The site on this DUF1367 family protein poses a mixed chemical problem. Its helices set charged side chains beside hydrophobic ones, and its strands add backbone groups that can form hydrogen bonds. A binder has to cover the nonpolar surface without leaving buried polar groups unpaired.

Target sequence: MARKPEKPVYAFRRNGSTLVPDMDMDMRALEGVANGQLVRIEVKEFRNVGRHRAYWKMLHEMVAATECALTPERLHEVIKLETGIVDLIRLPNGMTVAIPGSISFDKMDEPEFVAFFEAAERWIAETYGWVSEREVRAA

Starting nanobody (VHH): QVQLQESGGGLVQPGGSLRLSCAASGSTSSILRMGWYRQAPGKQRELVAAINTGGRTHYADSVKGRFTISRDNAKNTVYLQMNSLKPEDTAVYYCTALDTLELILYWGQGTQVTVSS

This is the structural model for those sequences.
């Protein structure tokens, strides 16, 4: 399947008539965009930007700290597959497969995202033997 | 594309043993993890055991010490040895394979395991 991995949502702040990245990490939204390049954007309000950032920070930290061969974005897709955020497809030969679903704000409410985040933490610990700083502090 | 062929389910008395097998074929070079899930009637599916390509294993707490997952590298086959079976182990057991290139979790058709006196 040729689906592109789901990417983090990046935060921008309104500054007068402009939108500027909210934090250094949000500058990643502009990677590969040249000065003066015309882009299409859609403006949506965040509900819990801090928890969203914490999830993606965890993925980046885990990939950096282990021998995980996946990018954070592909790791995200694998976590969804393994934690049940999936769409089921019946193939013509009768076999069922799962493909990754979405955590977008249009598809998942905040309590569902909290549950997903906790499941992701458990899955990472079980699979890679790595525990986030957030999870260590809660213990 | 990956095909999974399961075998080994059946009826057994409490305290007995069963060995499940699952052979993966097709495009298997990018499978990171194979494992077994189970689903009892009226319950959600749960992970039972998994094994990564590097040999790292994981077990649900409810089966630790009783179940052993293993892999035959030459046959691309995983086994679940289930010892000291209890009535609460009764479920349909599904083999799974996680393909990280295609980003697909493949499932087998399921095999029934029934533990009753």
């Amino acid at each position: 399947m040729a689906r592109k991995p789901e990417k983090p949502v990046y935060a921008f702040r309104r500054n007068g008539s402009t939108l500027v990245p909210d934090m250094d990490m949000d500058m990643r939204a502009l990677e590969g965009v040249a000065n003066g390049q015309l882009v299409r954007i859609e403006v949506k309000e965040f509900r819990n930007v801090g928890r969203h950032r914490a999830y993606w920070k965890m993925l980046h930290e885990m990939v950096a700290a282990t021998e995980c061969a996946l990018t954070p974005e592909r790791l995200h897709e694998v976590i969804k597959l393994e934690t049940g955020i999936v769409d089921l497809i019946r193939l013509p030969n009768g076999m069922t497969v799962a493909i990754p679903g979405s955590i977008s704000f249009d598809k998942m409410d905040e309590p569902e995202f909290v549950a997903f985040f906790e499941a992701a933490e458990r899955w990472i610990a079980e699979t890679y033997g790595w525990v986030s700083e957030r999870e260590v502090r809660a213990a | 594309q990956v095909q999974l062929q399961e075998s080994g389910g059946g009826l057994v008395q409490p305290g007995g043993s069963l060995r499940l097998s699952c052979a993966a074929s097709g495009s298997t070079s990018s499978i990171l993890r194979m494992g077994w899930y189970r689903q009892a009637p009226g319950k959600q599916r749960e992970l039972v055991a998994a094994i990564n390509t590097g040999g790292r294993t994981h077990y649900a707490d409810s089966v630790k010490g009783r179940f052993t997952i293993s892999r035959d590298n030459a046959k691309n086959t995983v086994y679940l040895q289930m010892n000291s079976l209890k009535p609460e182990d009764t479920a349909v057991y599904y083999c799974t394979a996680l393909d990280t290139l295609e980003l697909i979790l493949y499932w087998g058709q399921g095999t029934q395991v029934t533990v009753s006196s």

All structures and binding changes come from a computational model of the interface, and none is measured. Residues are numbered sequentially along each chain, not by an antibody scheme. Each trial modifies the reference, the best design so far, which is initially the starting nanobody.

## Trial 1: L98Y and L105E

Together, L98Y and L105E lower predicted affinity. In CDR3, Leu98 rests against target Val78, Leu81 and Glu82, while Leu105 touches target Leu81 and pairs its backbone with target Ala98. The mutant yields no reliable pose. Tyrosine may crowd the helix, or glutamate may repel target Glu82, but the effects cannot be separated.

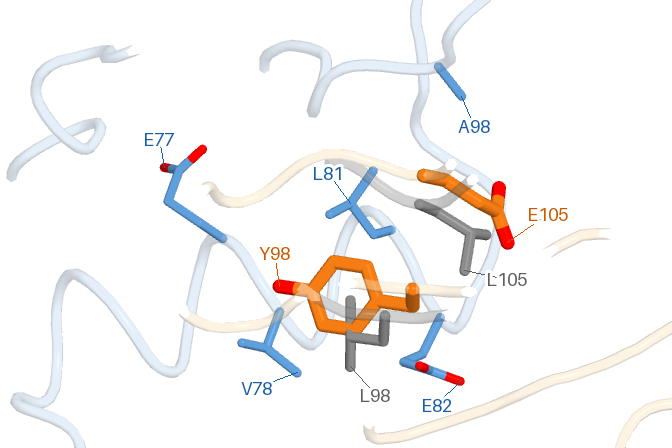
L98Y and L105E, with old side chains gray, new ones orange, and target residues including Val78, Leu81 and Glu82 blue. Throughout, dashed lines are the polar contacts of just the one model drawn; only those that persist from model to model count as bonds in the text.

## Trial 2: I104W

Versus the reference, I104W is predicted to bind worse. Ile104 of CDR3 lies against target Met1 and Val97. The model cannot place the mutant with confidence, possibly because the indole is too large for this contact.

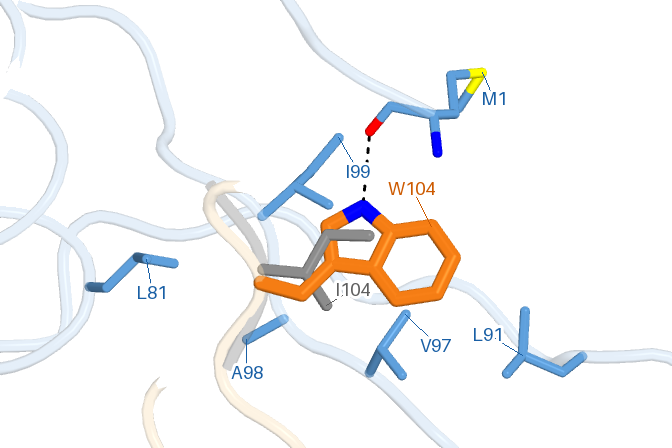
I104W with target Met1, Val97, Ala98 and Ile99.

## Trial 3: R33Y

For R33Y, the computed result is worse than the reference. Arg33 of CDR1 forms a salt bridge with target Glu82 and a hydrogen bond to target Thr127. No dependable pose emerges with tyrosine, which can hydrogen-bond but lacks the charge that probably matters here.

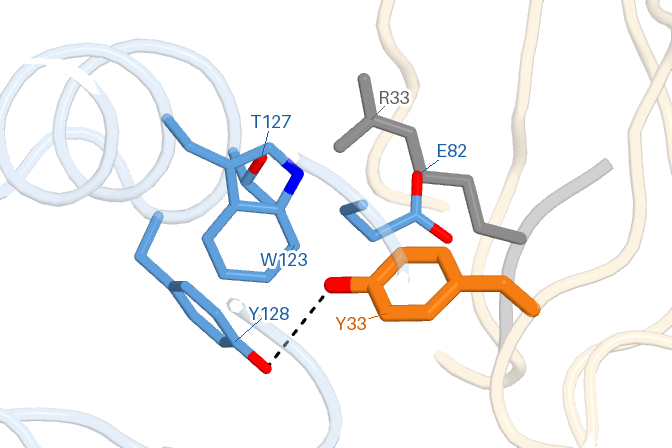
R33Y with target Glu82, Trp123, Thr127 and Tyr128.

## Trial 4: R33T and L98M

R33T with L98M weakens predicted binding. Threonine cannot reproduce the salt bridge to target Glu82, and methionine offers target Val78 and Leu81 a more flexible partner than leucine. Either could be responsible, and the mutant's contacts are uncertain.

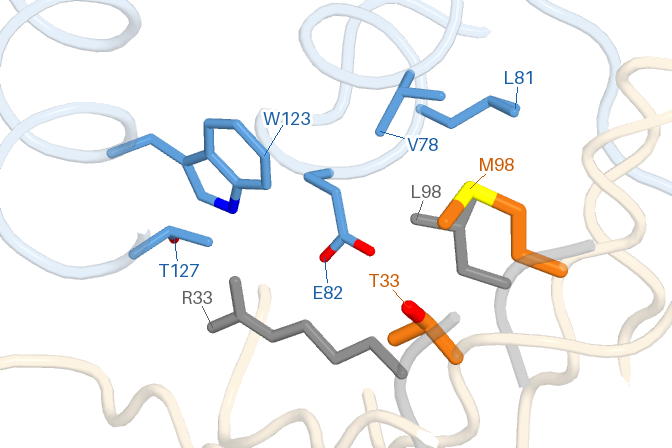
R33T and L98M with target Val78, Leu81, Glu82, Trp123 and Thr127.

## Trial 5: L103F

The effect of L103F is a drop in modelled affinity. Leu103 of CDR3 fits against target Arg74, Glu77 and Pro100. Phenylalanine is also hydrophobic yet gives no trustworthy pose, suggesting that shape matters at this spot.

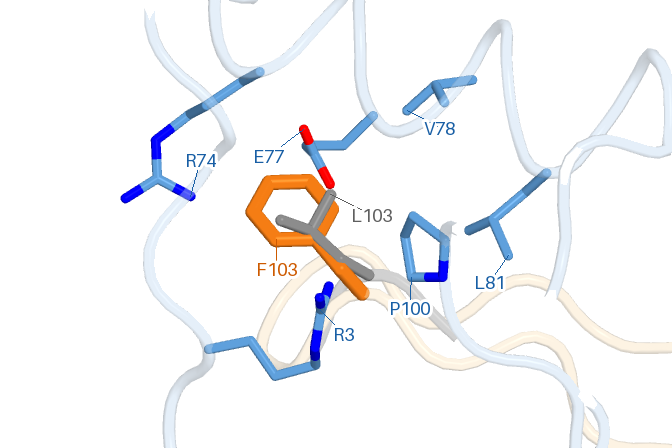
L103F with target Arg74, Glu77 and Pro100.

## Trial 6: N52Q

Compared with the reference, N52Q is predicted to bind better. Asn52 of CDR2 hydrogen-bonds to the backbone of target Thr127. Glutamine keeps that bond and also packs against the residue, plausibly through its extra methylene, while binder Arg56 gains a bond to the same backbone. N52Q is carried forward.

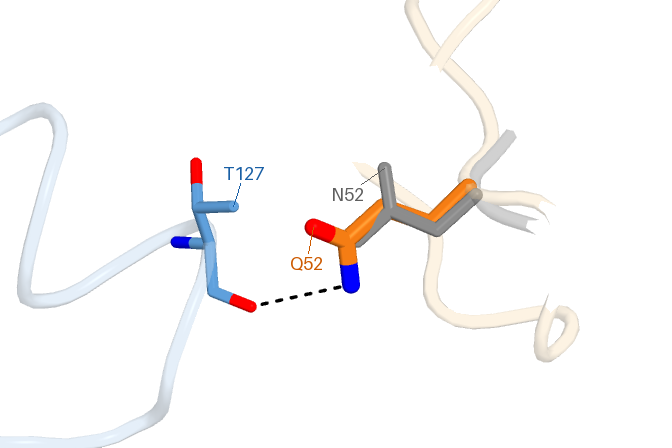
N52Q with target Thr127.

## Trial 7: Q52I

For Q52I, the computed result is better than the reference. Isoleucine keeps the packing against target Thr127, although both binder residue 52 and Arg56 lose their hydrogen bonds to it. Binder Leu32 now touches target Trp123, and Arg56 touches target Glu126. Nonpolar contact thus seems more valuable at position 52 than the hydrogen bond. Ile52 is retained.

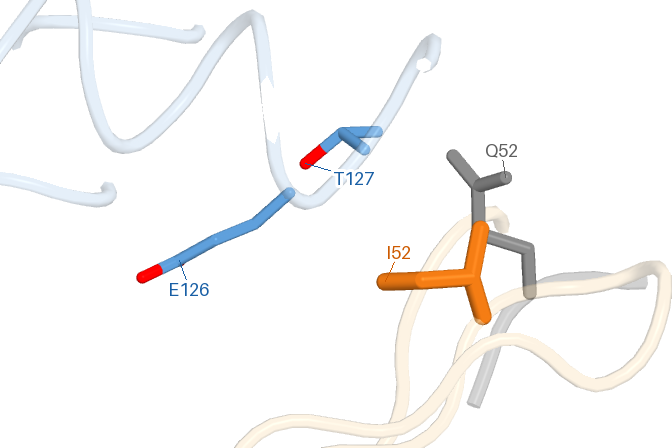
Q52I with target Glu126 and Thr127.

## Trial 8: E102R and L105K

E102R with L105K strengthens predicted binding. In CDR3, Lys105 preserves the backbone bond to target Ala98, lies along target Leu81 and Glu82, and adds a salt bridge to the latter. Binder Trp107 gains a backbone bond with target Thr96, while the new Leu32 and Arg56 contacts and the bond from Arg33 to target Thr127 disappear.

Lysine's hydrocarbon stem and charged tip appear well matched to this patch. Binder residue 102 has no persistent contact in either form, but its charge reversal could also contribute. Both mutations enter the reference.

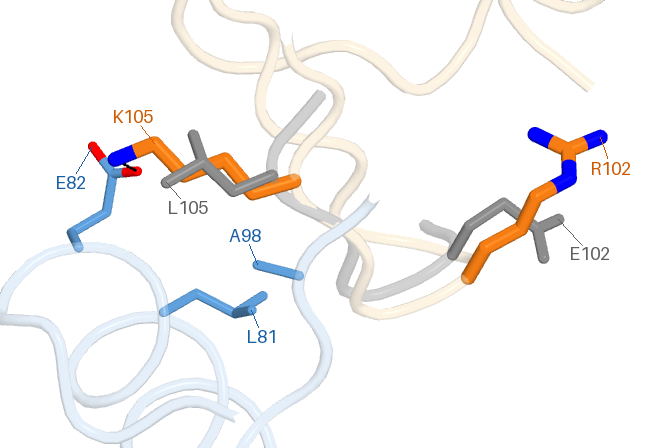
E102R and L105K with target Leu81, Glu82 and Ala98.

## Trial 9: R33N

R33N lowers the binder's expected affinity. In this reference, Arg33 forms salt bridges with target Glu82 and Glu126 and leans on target Trp123. Asparagine only grazes Glu82 and Trp123, so it is probably too short as well as uncharged. Binder His58 and Thr100 also lose contacts, although Gln109 gains a hydrogen bond to the backbone of target Asn93.

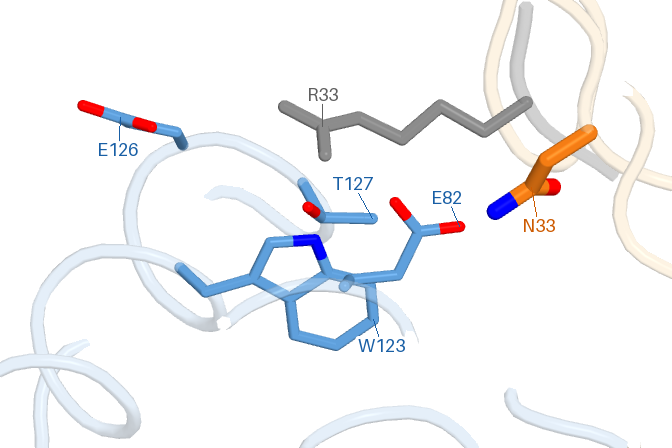
R33N with target Glu82, Trp123, Glu126 and Thr127.

## Trial 10: R33F and L103Y

Against the reference, R33F with L103Y is predicted to bind far worse. The pair removes the binder's Arg33 salt bridges and puts a ring where Leu103 meets target Arg74 and Glu77. No reliable pose results. Aromatic residues have fared poorly at each position alone, but their shares of this loss are unknown.

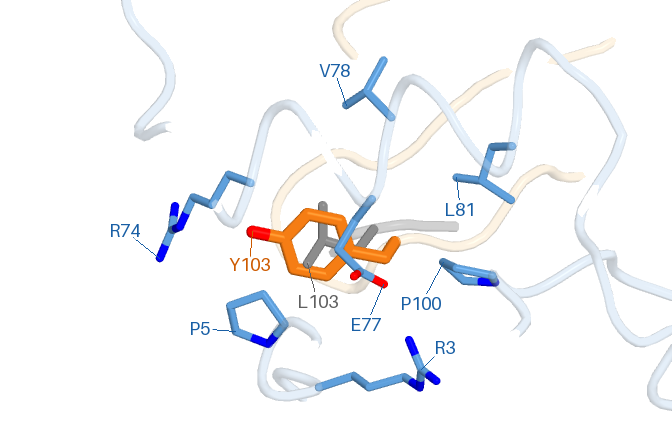
L103Y with target Arg74, Glu77 and Pro100.

## Trial 11: L32I

For L32I, the computed result is roughly equivalent to the reference. Leu32 of CDR1 only brushes target Tyr128, and isoleucine makes no lasting contact, so there is apparently little to lose. Binder Arg33 regains its hydrogen bond to target Thr127 without evident benefit. The reference keeps leucine.

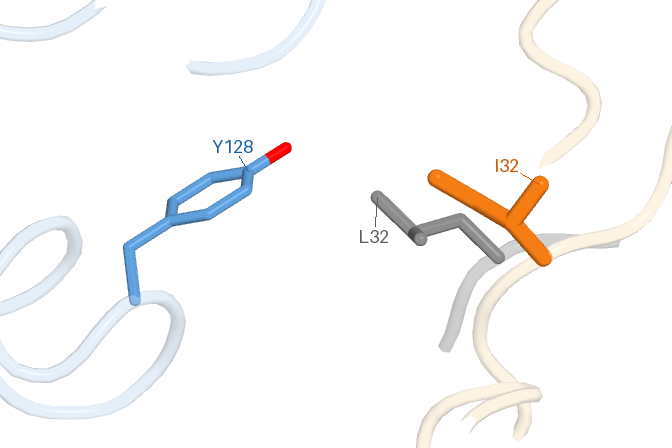
L32I with target Tyr128.

## Trial 12: L98N

L98N greatly weakens predicted binding. Binder Leu98 covers target Val78, Leu81 and Glu82, and the asparagine variant cannot be placed confidently. A polar amide is probably a poor partner for this largely nonpolar patch.

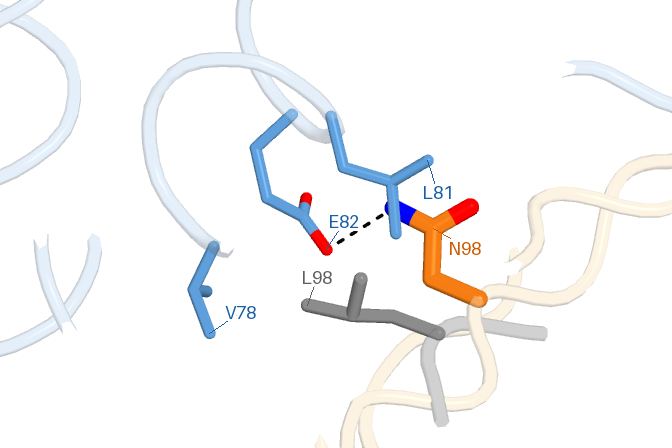
L98N with target Val78, Leu81 and Glu82.

## Trial 13: L98F

The effect of L98F is a large fall in modelled affinity. Phenylalanine keeps a hydrophobic group at the position facing target Val78 and Leu81, but the pose is again uncertain. Taken with L98N, this suggests a need for leucine's size and shape as well as its nonpolar character.

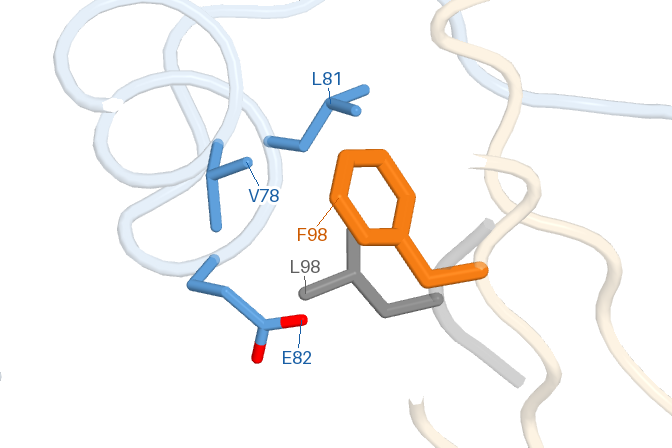
L98F with target Val78, Leu81 and Glu82.

## Trial 14: K105R

Versus the reference, K105R is predicted to bind far worse. Arginine keeps the salt bridge to target Glu82 and the backbone bond to target Ala98, and adds a hydrogen bond to the backbone of target Leu81. However, lysine's packing against Leu81 and Glu82 is gone, as are the contacts of binder Leu98 with target Val78 and binder Trp107 with target Thr96. The broader guanidinium may disturb the fit by more than new hydrogen bonds from binder Arg33 and Arg56 can repay.

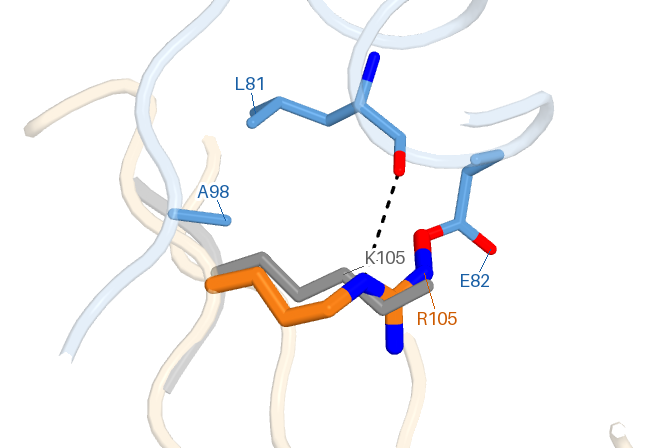
K105R with target Leu81, Glu82 and Ala98.

## Trial 15: L32F and L101E

For L32F with L101E, the computed result is better than the reference. Binder Phe32 packs against target Thr127 and Tyr128, where leucine scarcely reached Tyr128. In CDR3, Glu101 keeps the backbone hydrogen bond to target Arg74. Framework Leu4 gains contact with target Met95, while binder Arg33 and Leu98 lose contact with target Trp123 and Val78, respectively.

The ring's reach is a plausible explanation, but a negative charge near target Arg74 may also help, even without a salt bridge. Both mutations are carried forward.

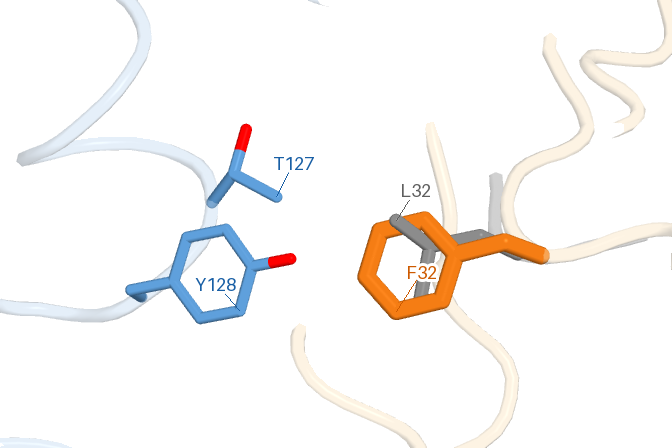
L32F with target Thr127 and Tyr128.

## Trial 16: H58N and Y106F

H58N with Y106F leaves predicted binding essentially unchanged. In CDR2, Asn58 keeps histidine's contact with target Glu126 and adds a hydrogen bond. In CDR3, Phe106 covers target Met95 and Val97 as tyrosine does, suggesting that the hydroxyl is dispensable, although opposing effects could cancel. Binder Ile52 and Gln109 gain packing against target Thr127 and Asn93, respectively. Neither mutation is kept.

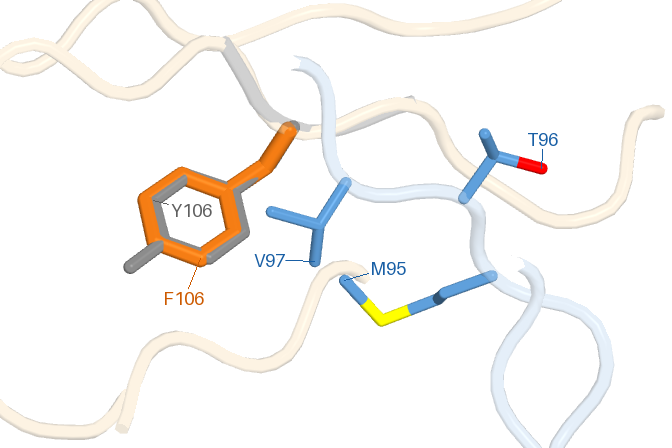
Y106F with target Met95, Thr96 and Val97.

## The resulting design

The best design is that of trial 15, which carries L32F, N52I, L101E, E102R and L105K. It is predicted to bind far better than the starting nanobody, and its interface is modelled with confidence.

Final sequence: QVQLQESGGGLVQPGGSLRLSCAASGSTSSIFRMGWYRQAPGKQRELVAAIITGGRTHYADSVKGRFTISRDNAKNTVYLQMNSLKPEDTAVYYCTALDTERLIKYWGQGTQVTVSS

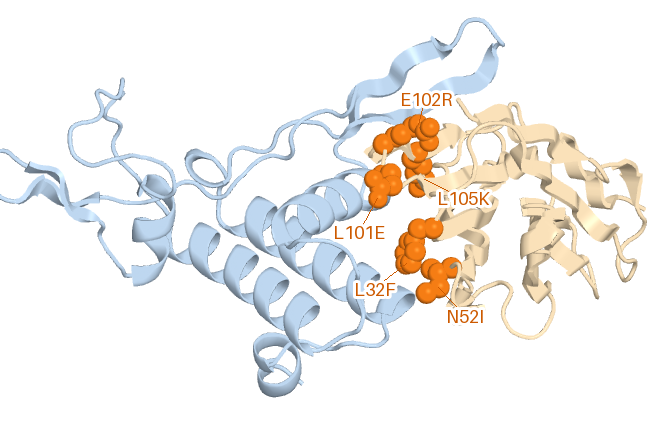
The final complex, with the target pale blue, the binder pale orange and side chains that differ from the start as orange spheres.

## What the target wants from a binder

The predictions favor a CDR3 that engages both helix and strand. Binder Leu98 and Leu103 supply branched aliphatic side chains for the helical surface from target Arg74 to Glu82, and the backbones of binder residues 100 and 101 hydrogen-bond to Arg74. Binder Ile104 and a ring at 106 cover the strand at target Met95 and Val97, alongside backbone bonds from binder residues 105 and 107.

Target Glu82 is best served by positive partners, specifically arginine at binder position 33 and lysine at 105. Near target Thr127 and Tyr128, the model favors nonpolar side chains: isoleucine at 52, although its direct contact does not persist in the final model, and phenylalanine at 32, tested only together with Glu101.

The predictions argue against neutral replacements for binder Arg33, aromatic residues at 98, 103 or 104, a polar amide at 98, and arginine at 105, where matching the charge is not enough.